# Design review: a minibinder against Mu-like prophage protein gp37 from Neisseriaceae

Target sequence: MKPNLLMILPILKNRLAEMPEIAHVQGVQELAQLTGEREIQPLDGTVYVVFDGSQPLTSSNSRLKQKKKRLSFSVILAKQFYGAEDVPHEDEAVGELLYAICAKLQGWQPVNDKKLPITTQPFDEVQALEPIYFDNFALYPLRFETEILSNYSGD

Starting binder sequence: GLTRRERVAAFLIREFLRKYGPRTGIRESDFEGMTLDHVIELIEDSYHLLALEEGSPDILRERQEFMRYAERLKREADQ

Backbone model:
């Protein structure tokens, strides 16, 4: 397989998709549609997974072809609001799902098909953006980071 | 002369490169100027990369053994 800086992204999406409470796992393209011209609303139980960037960590000379990088991912829960007769515990249901997502990801170390960890650290929750409220739905961002190794010695 | 930490670093570098230098392409000069802590981290990471490239849990186990050994030598150098 060719090296892939974002090889974790589909693995993270699949891990979230294992949760029965999550109906849909989508990416940045679908997330962008929510604020677009059409005002498309998310389906209930949708989680958006976004790669937030990488940061080199290892102090090394410029000749060294091995790097350690911190990768950050946003995991954003979308929740629609329906009618006045909805469950009186709307915040409770959202809170329970946010907690479940954190429990699914906190301390998780993804592995390859040989059961070898592909990160040098487990996923660890970090500060996320504030919730964003629209007329008929809200977005609740969570954010996680991990570390990977890259080897640029591809003779 | 070399400090105790520098002697430990030099020892760990030579031991690692004797076995894995050809397979990793890492050379002794790649460690120039590094502290003992940086040397240990780079070797640990190199073991991890090699384990992934070869699909070898044995190399990952060697990484764990290396870390125990290196941390012991570091503690002894600091006494």
């Amino acid at each position: 397989m060719k090296p892939n800086l974002l090889m974790i992204l589909p693995i993270l999406k699949n891990r979230l998709a294992e949760m029965p409470e999550i109906a849909h796992v989508q990416g940045v393209q679908e997330l962008a549609q929510l604020t677009g011209e059409r005002e498309i609303q998310p389906l209930d139980g949708t989680v958006y997974v976004v790669f937030d960037g990488s940061q080199p960590l290892t102090s090394s000379n410029s000749r060294l072809k091995q790097k350690k990088k911190r990768l950050s991912f946003s995991v954003i829960l979308a929740k629609q609001f329906y009618g006045a007769e909805d469950v009186p515990h709307e915040d409770e249901a959202v809170g329970e799902l946010l907690y479940a997502i954190c429990a699914k990801l906190q301390g998780w170390q993804p592995v390859n098909d040989k059961k070898l960890p592909i990160t040098t650290q487990p996923f660890d929750e970090v500060q996320a953006l504030e919730p964003i409220y629209f007329d008929n739905f809200a977005l609740y961002p969570l954010r996680f980071e991990t570390e990977i190794l890259s080897n640029y010695s591809g003779d | 002369g070399l400090t105790r930490r520098e002697r430990v670093a030099a020892f760990l570098i030579r031991e690692f490169l004797r076995k894995y230098g050809p397979r990793t392409g890492i050379r002794e000069s790649d460690f120039e100027g590094m502290t003992l802590d940086h040397v240990i981290e780079l070797i640990e990471d190199s073991y991890h990369l090699l384990a992934l490239e070869e699909g070898s849990p044995d190399i990952l186990r060697e990484r764990q053994e290396f870390m125990r050994y290196a941390e012991r030598l570091k503690r002894e150098a600091d006494q």

The structures and outcomes below were all computed rather than measured; each effect on binding was judged from how a structure prediction model rated the interface.

## L42P

The L42P mutant was predicted to grip the target more tightly than the parent sequence, here the starting design. Leu42, in the binder's helix 2, had packed against the target's Leu64 and made a backbone hydrogen bond to Gln66. Pro42 kept the backbone bond but lost the packing. Ile26 and Phe31 of the binder settled on Leu64 instead, while the binder's Asp30 gave up its backbone hydrogen bond to Asn61 and its salt bridge with Arg63. With contacts both gained and lost, the interface did not clearly explain the improvement. L42P was carried forward into the parent sequence.

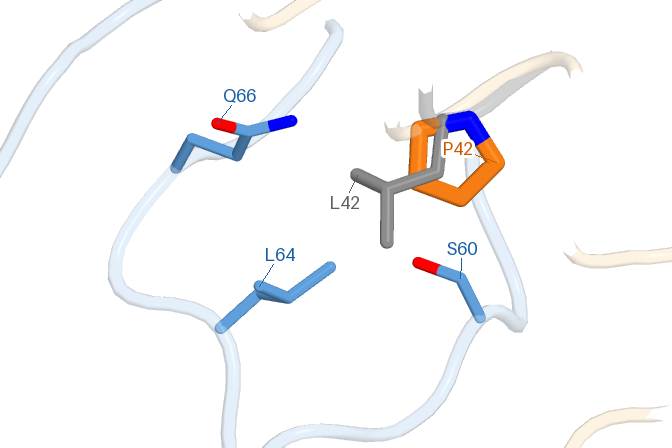
Close-up of L42P, with the old side chain in gray, the new one in orange and the target's Ser60, Leu64 and Gln66 in blue. Only one of the repeated predictions is pictured each time, with dashes for its possible hydrogen bonds; the text follows the consensus of the predictions, so the two can differ.

## P42T

Predicted binding to the target, given P42T, stayed level. Thr42 preserved the backbone hydrogen bond to the target's Gln66. Elsewhere on the binder, Ile26 and Phe31 no longer packed against Leu64, and His38 gained a side-chain hydrogen bond to the backbone of Ser59. Threonine is more polar than proline, but the backbone bond did not depend on that difference, which may be why the exchange was tolerated. The parent sequence kept Pro42.

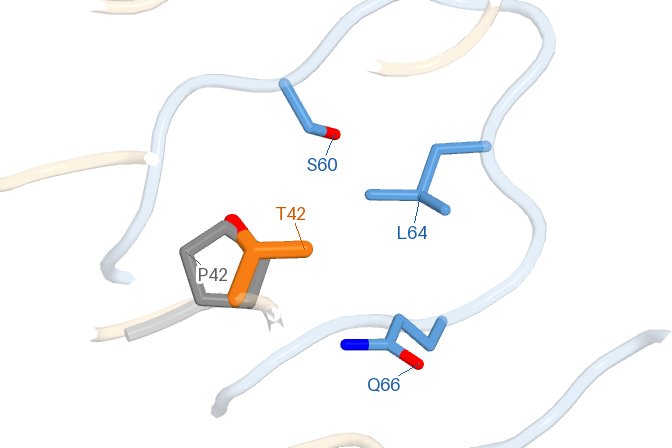
Close-up of P42T, with the target's Ser60, Leu64 and Gln66.

## H38D

This mutant carried H38D, and its predicted binding was on par with that of the parent sequence. His38, in the binder's helix 2, had no steady contact with the target. Asp38 came to rest against the target's Ser60, a small polar residue. The substitution also put a negative charge where a histidine had been, yet the added contact brought no predicted gain. The parent sequence was left unchanged.

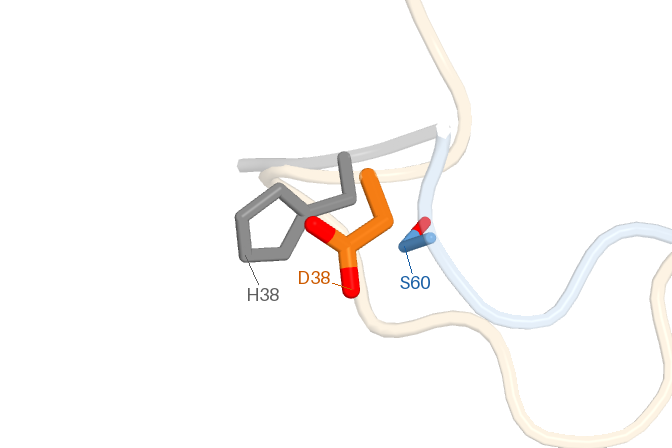
Close-up of H38D, with the target's Ser60.

## H38D, D58E, L60Y and Y69E

The mutant combining H38D, D58E, L60Y and Y69E was predicted to grip the target more tightly than the parent sequence. Asp38 now made a hydrogen bond to the target's Ser60. In helix 3, Leu60 had packed on Pro117, whereas Tyr60 packed on both Leu116 and Pro117. Residues 58 and 69, also in helix 3, had no steady target contact before or after. The larger aromatic ring of Tyr60 may have helped by covering more of the nonpolar surface, but this was not tested alone. H38D by itself had left the prediction level, so it did not account for the gain unaided. All four substitutions were carried forward.

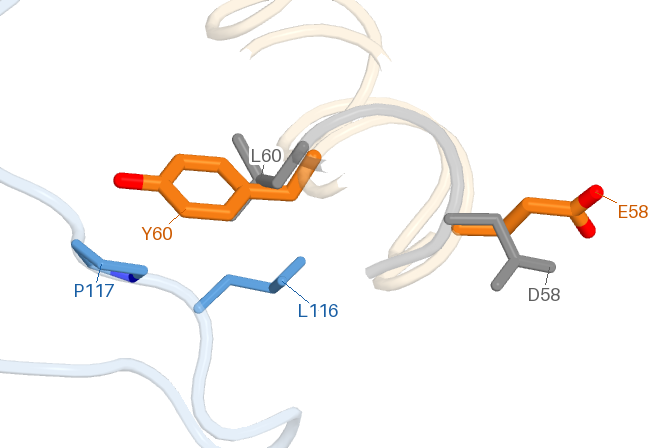
Close-up of L60Y and D58E, with the target's Leu116 and Pro117.

## E32D

Predicted binding to the target, given E32D, stayed level. Glu32, in a binder loop, had packed against the target's Arg63 and formed a salt bridge with it. Asp32 kept the negative charge on a shorter side chain and made only slight contact with Arg63. Because the salt bridge disappeared without a predicted penalty, it probably contributed little to the overall result. The parent sequence retained Glu32.

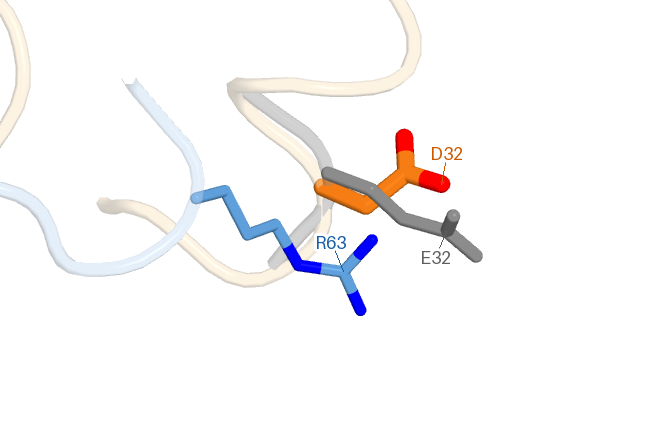
Close-up of E32D, with the target's Arg63.

## E41T, A51G, L52S and Y60L

This mutant combined E41T, A51G, L52S and Y60L, and its predicted binding was far weaker than that of the parent sequence. In the parent, the binder's Glu41 formed a salt bridge with Lys68, Leu52 packed on Leu116 and Ile118, and Tyr60 packed on Leu116 and Pro117. Ala51 made only slight contact with Leu116. The model did not settle on a reliable arrangement for the mutant, so its new contacts could not be read. The loss of nonpolar bulk at positions 52 and 60 may have contributed, but the four effects could not be separated. None was carried forward.

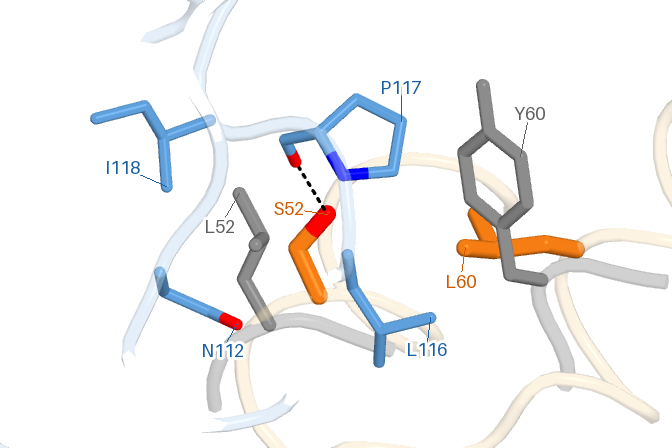
Close-up of L52S and Y60L, with the target's Asn112, Leu116, Pro117 and Ile118.

## D45A, L52W, S56K and P57L

The mutant with D45A, L52W, S56K and P57L was predicted to grip the target much less tightly than the parent sequence. The binder's Asp45 had paired with Lys68 and packed on Leu149; Ala45 kept only the packing. Trp52 packed on Met7 and Ile118, no longer on Leu116. Leu57 still packed on Leu116, and contact there from residue 56 remained slight. Around them, Glu32 exchanged its salt bridge with Arg63 for a backbone hydrogen bond, Glu41 gained a hydrogen bond to Ser60, and Pro42 packed on Asn61 but lost its backbone bond to Gln66. Losing the charge at position 45 may have hurt, though the combination hid its share. The parent sequence stood.

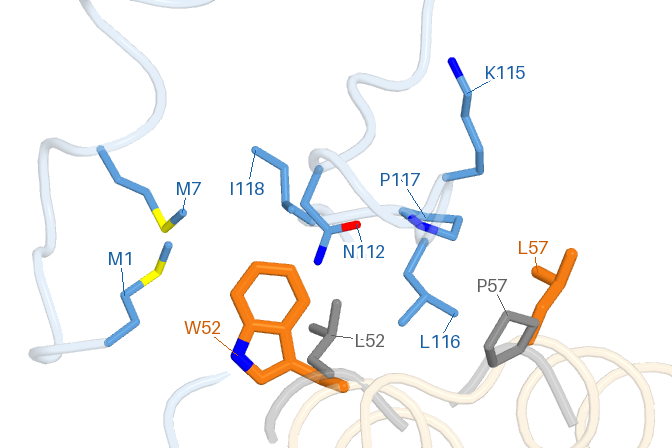
Close-up of L52W and P57L, with the target's Met1, Met7, Asn112, Lys115, Leu116, Pro117 and Ile118.

## M34L, D38E, E41D and L52M

Predicted binding to the target, given M34L, D38E, E41D and L52M, dropped. Leu34 packed on the target's Asn61 just as Met34 had. Glu38 contacted Ser60 through packing and a backbone hydrogen bond, replacing the hydrogen bond made by Asp38. Asp41 lost the salt bridge with Lys68, and Met52 packed on Ile118 but not Leu116. Asp30 and Glu32 gained backbone hydrogen bonds to Arg63, while the Glu32 salt bridge with Arg63 was lost. Aspartate's shorter side chain may explain the missing contact at position 41, but not necessarily the whole decline. The parent sequence was retained.

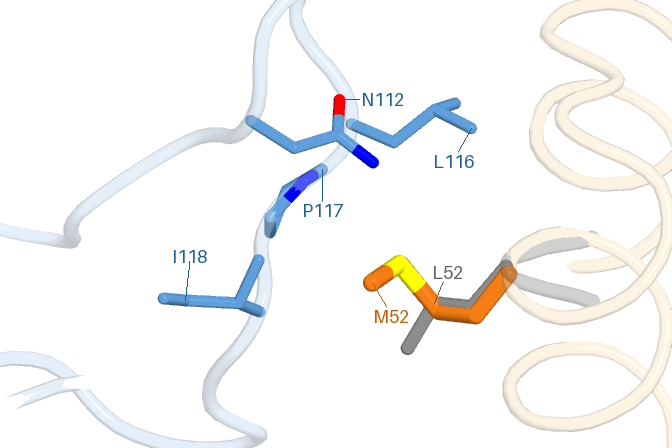
Close-up of L52M, with the target's Asn112, Leu116, Pro117 and Ile118.

## M34L

This mutant carried M34L alone, and its predicted binding was on par with that of the parent sequence. Met34 sat in a binder loop and packed on the target's Asn61; Leu34 did the same. Both side chains are nonpolar and similar in size, which probably made them interchangeable here. M34L alone therefore did not account for the decline seen in the preceding combination. Met34 stayed in the parent sequence.

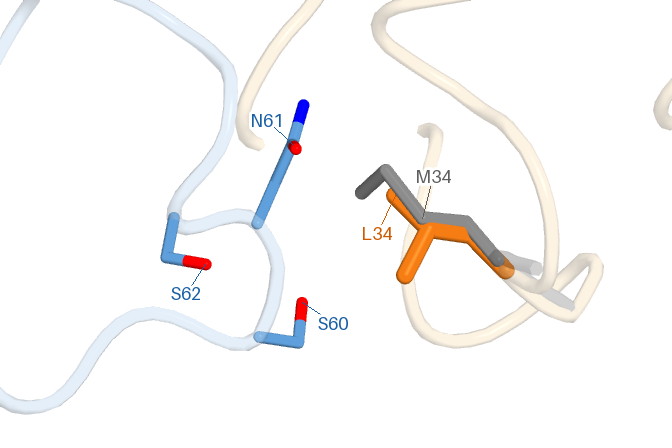
Close-up of M34L, with the target's Ser60, Asn61 and Ser62.

## E41N, D45G, S46R and H48R

The mutant with E41N, D45G, S46R and H48R was predicted to grip the target far less tightly than the parent sequence. Both binder acids, Glu41 and Asp45, had formed salt bridges with Lys68, and neither replacement did. Gly45 also made only slight contact with Gln66 and Leu149. Arg46 gained an array of hydrogen bonds, to the backbone of Leu64 and Lys65 and to Gln66, Asn151 and Ser153. Arg48 kept packing on Thr120 but lost its predecessor's contacts with Pro117 and Leu149, and Leu49 no longer packed on Gln66. Replacing negative charge with neutral and positive groups near Lys68 may have outweighed the new bonds. None was carried forward.

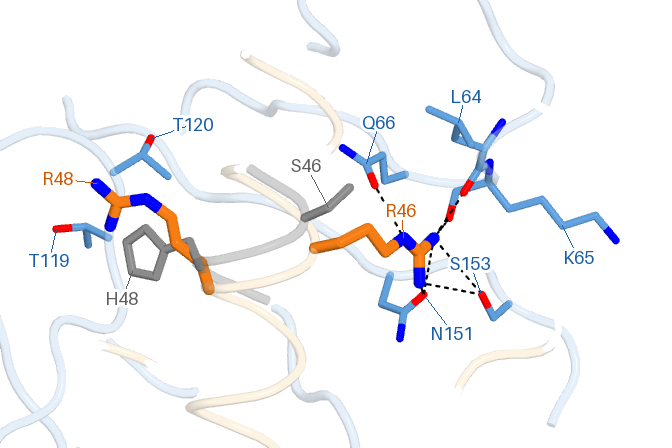
Close-up of S46R and H48R, with the target's Leu64, Lys65, Gln66, Thr119, Thr120, Asn151 and Ser153.

## L52K

Predicted binding to the target, given L52K, dropped sharply. Leu52, in the binder's helix 2, had packed on the target's Leu116 and Ile118. Lys52 made only slight contacts with Asn112, Leu116, Pro117, Ile118 and Leu149, although the binder's His48 gained packing on Pro117. A positively charged side chain is a poor substitute for a nonpolar one against leucine and isoleucine, the likely reason for the loss. As the only substitution, L52K could be held responsible for the predicted decline. The parent sequence kept Leu52.

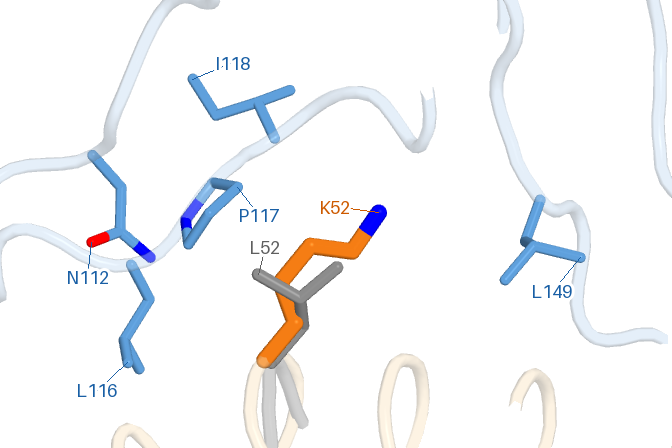
Close-up of L52K, with the target's Asn112, Leu116, Pro117, Ile118 and Leu149.

## K74S

This mutant carried K74S, and its predicted binding was on par with that of the parent sequence. Position 74, in the binder's helix 3, had no steady contact with the target as either lysine or serine. Removing the positive charge there left the prediction level, consistent with a position outside the interface. Lys74 was retained.

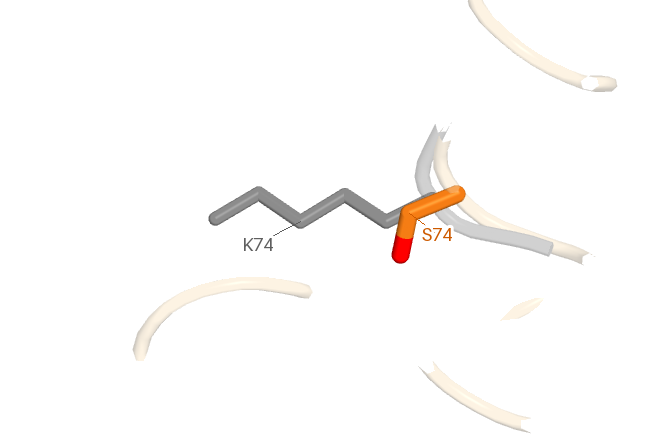
Close-up of K74S, with no target residue near enough to be drawn.

## E32R, M34E, S46D and L52F

The mutant with E32R, M34E, S46D and L52F was predicted to grip the target far less tightly than the parent sequence. The binding pose shifted. Arg32 and Glu34 had no steady target contact, whereas Glu32 had paired with Arg63 and Met34 had packed on Asn61. Asp46 exchanged a hydrogen bond to Gln66 for a salt bridge with Arg63. Phe52 packed on Met7, Asn112, Pro117 and Ile118, but not Leu116. The binder's Glu41 and Asp45 gained hydrogen bonds to Ser60 and Asn61, respectively, while Ile26, Pro42 and His48 lost contacts with Leu64, Gln66 and Pro117. Placing Arg32 near the target's Arg63 may have introduced repulsion, but no single cause could be isolated. The parent sequence stood.

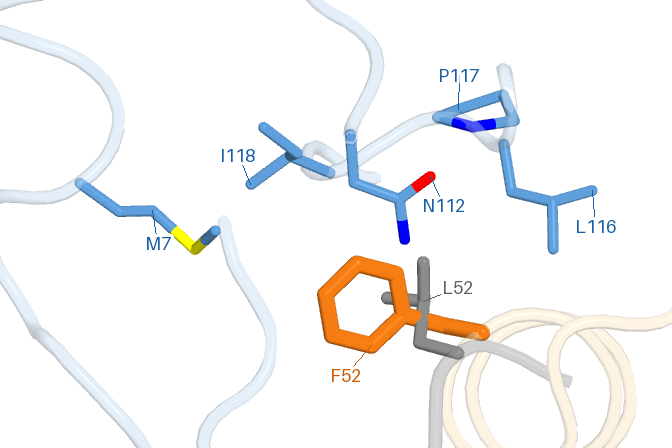
Close-up of L52F, with the target's Met7, Asn112, Leu116, Pro117 and Ile118.

## P42T in the updated parent

Predicted binding to the target, given P42T, stayed level in this background too. Pro42 had packed on the target's Leu64 and made a backbone hydrogen bond to Gln66. Thr42 kept only the bond. The binder's Ile26 also stopped packing on Leu64, and Met34 stopped packing on Asn61. Retention of the backbone bond may again have helped the design tolerate the change. Pro42 remained in the parent sequence.

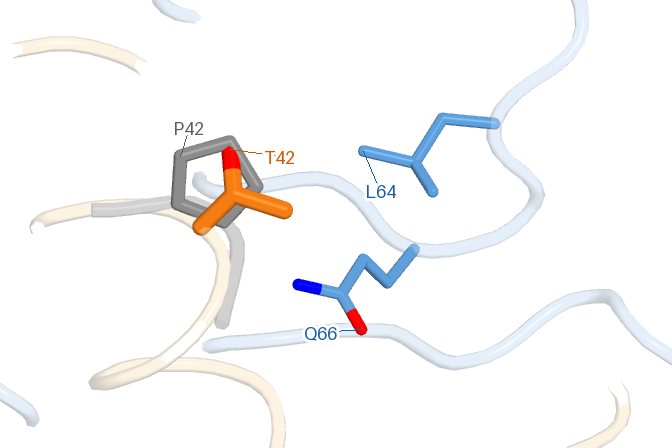
Close-up of P42T in the updated parent, with the target's Leu64 and Gln66.

## P22E

This mutant carried P22E, and its predicted binding was on par with that of the parent sequence. Position 22 lay in the binder's helix 1 and had no steady target contact before or after. The added negative charge therefore had no evident partner on the target, in keeping with the level result. Pro22 was retained.

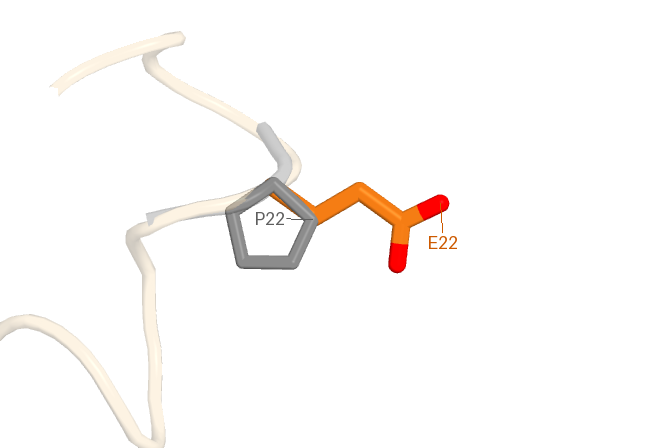
Close-up of P22E, with no target residue near enough to be drawn.

## Y47L

The Y47L mutant was predicted to grip the target just as tightly as the parent sequence. Although Tyr47 belonged to helix 2, which supplied much of the interface, it made no steady target contact, and neither did Leu47. Losing the aromatic ring and its hydroxyl group probably mattered little for that reason. Tyr47 was retained.

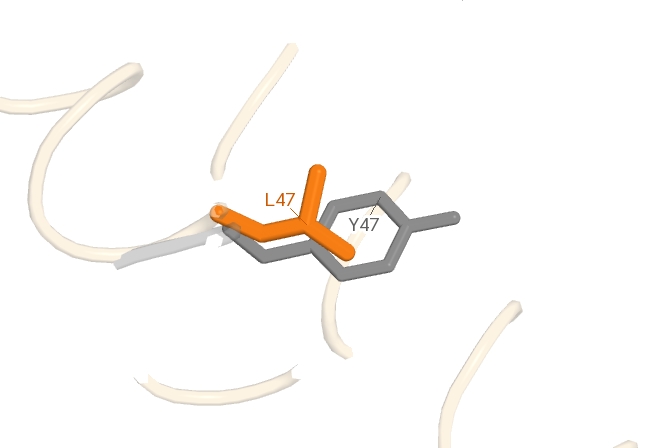
Close-up of Y47L, with no target residue near enough to be drawn.

## The best design

The strongest predicted binder carried L42P, H38D, D58E, L60Y and Y69E, and was predicted to bind better than the starting design.

Final binder sequence: GLTRRERVAAFLIREFLRKYGPRTGIRESDFEGMTLDDVIEPIEDSYHLLALEEGSPEIYRERQEFMREAERLKREADQ

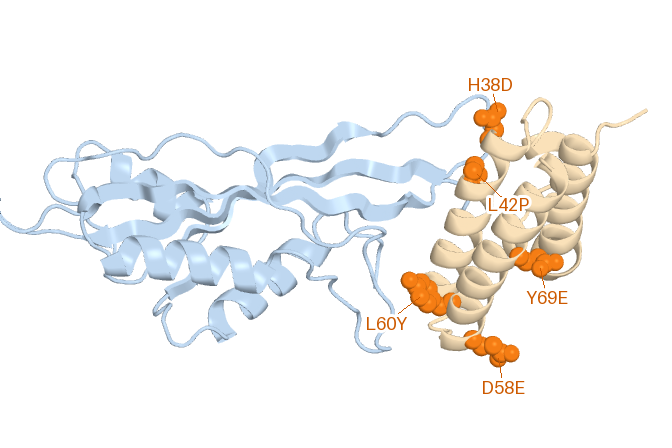
The whole final complex, with the target in pale blue, the binder in pale orange and the side chains that differ from the start as orange spheres.

## What this target wants from a binder

The predictions favor a nonpolar side chain at binder position 52, facing the target's Leu116 and Ile118. Leucine was the best residue tried. Lysine was sharply unfavorable on its own; serine, tryptophan, methionine and phenylalanine appeared only in losing combinations, so their separate costs remain unknown. At position 60, tyrosine is a promising partner for Leu116 and Pro117, though its benefit was never isolated.

Near Lys68, the predictions favor keeping acids at positions 41 and 45. Every mutant that lost one of those salt bridges was predicted to be weaker, but always alongside other changes. Ser46 and His48 also merit caution: they contact Gln66 and the Pro117 region, and their replacements appeared only in losing combinations. More hydrogen bonds at position 46 did not rescue such a mutant.

Position 42 tolerates proline or threonine, both of which keep the backbone bond to Gln66. Met34 can become leucine, and Glu32 can become aspartate, without a predicted loss. Aspartate at position 38 is acceptable, but was not beneficial alone. Positions 22, 47 and 74 tolerated the single changes tried and offer room for adjustment away from the contacts.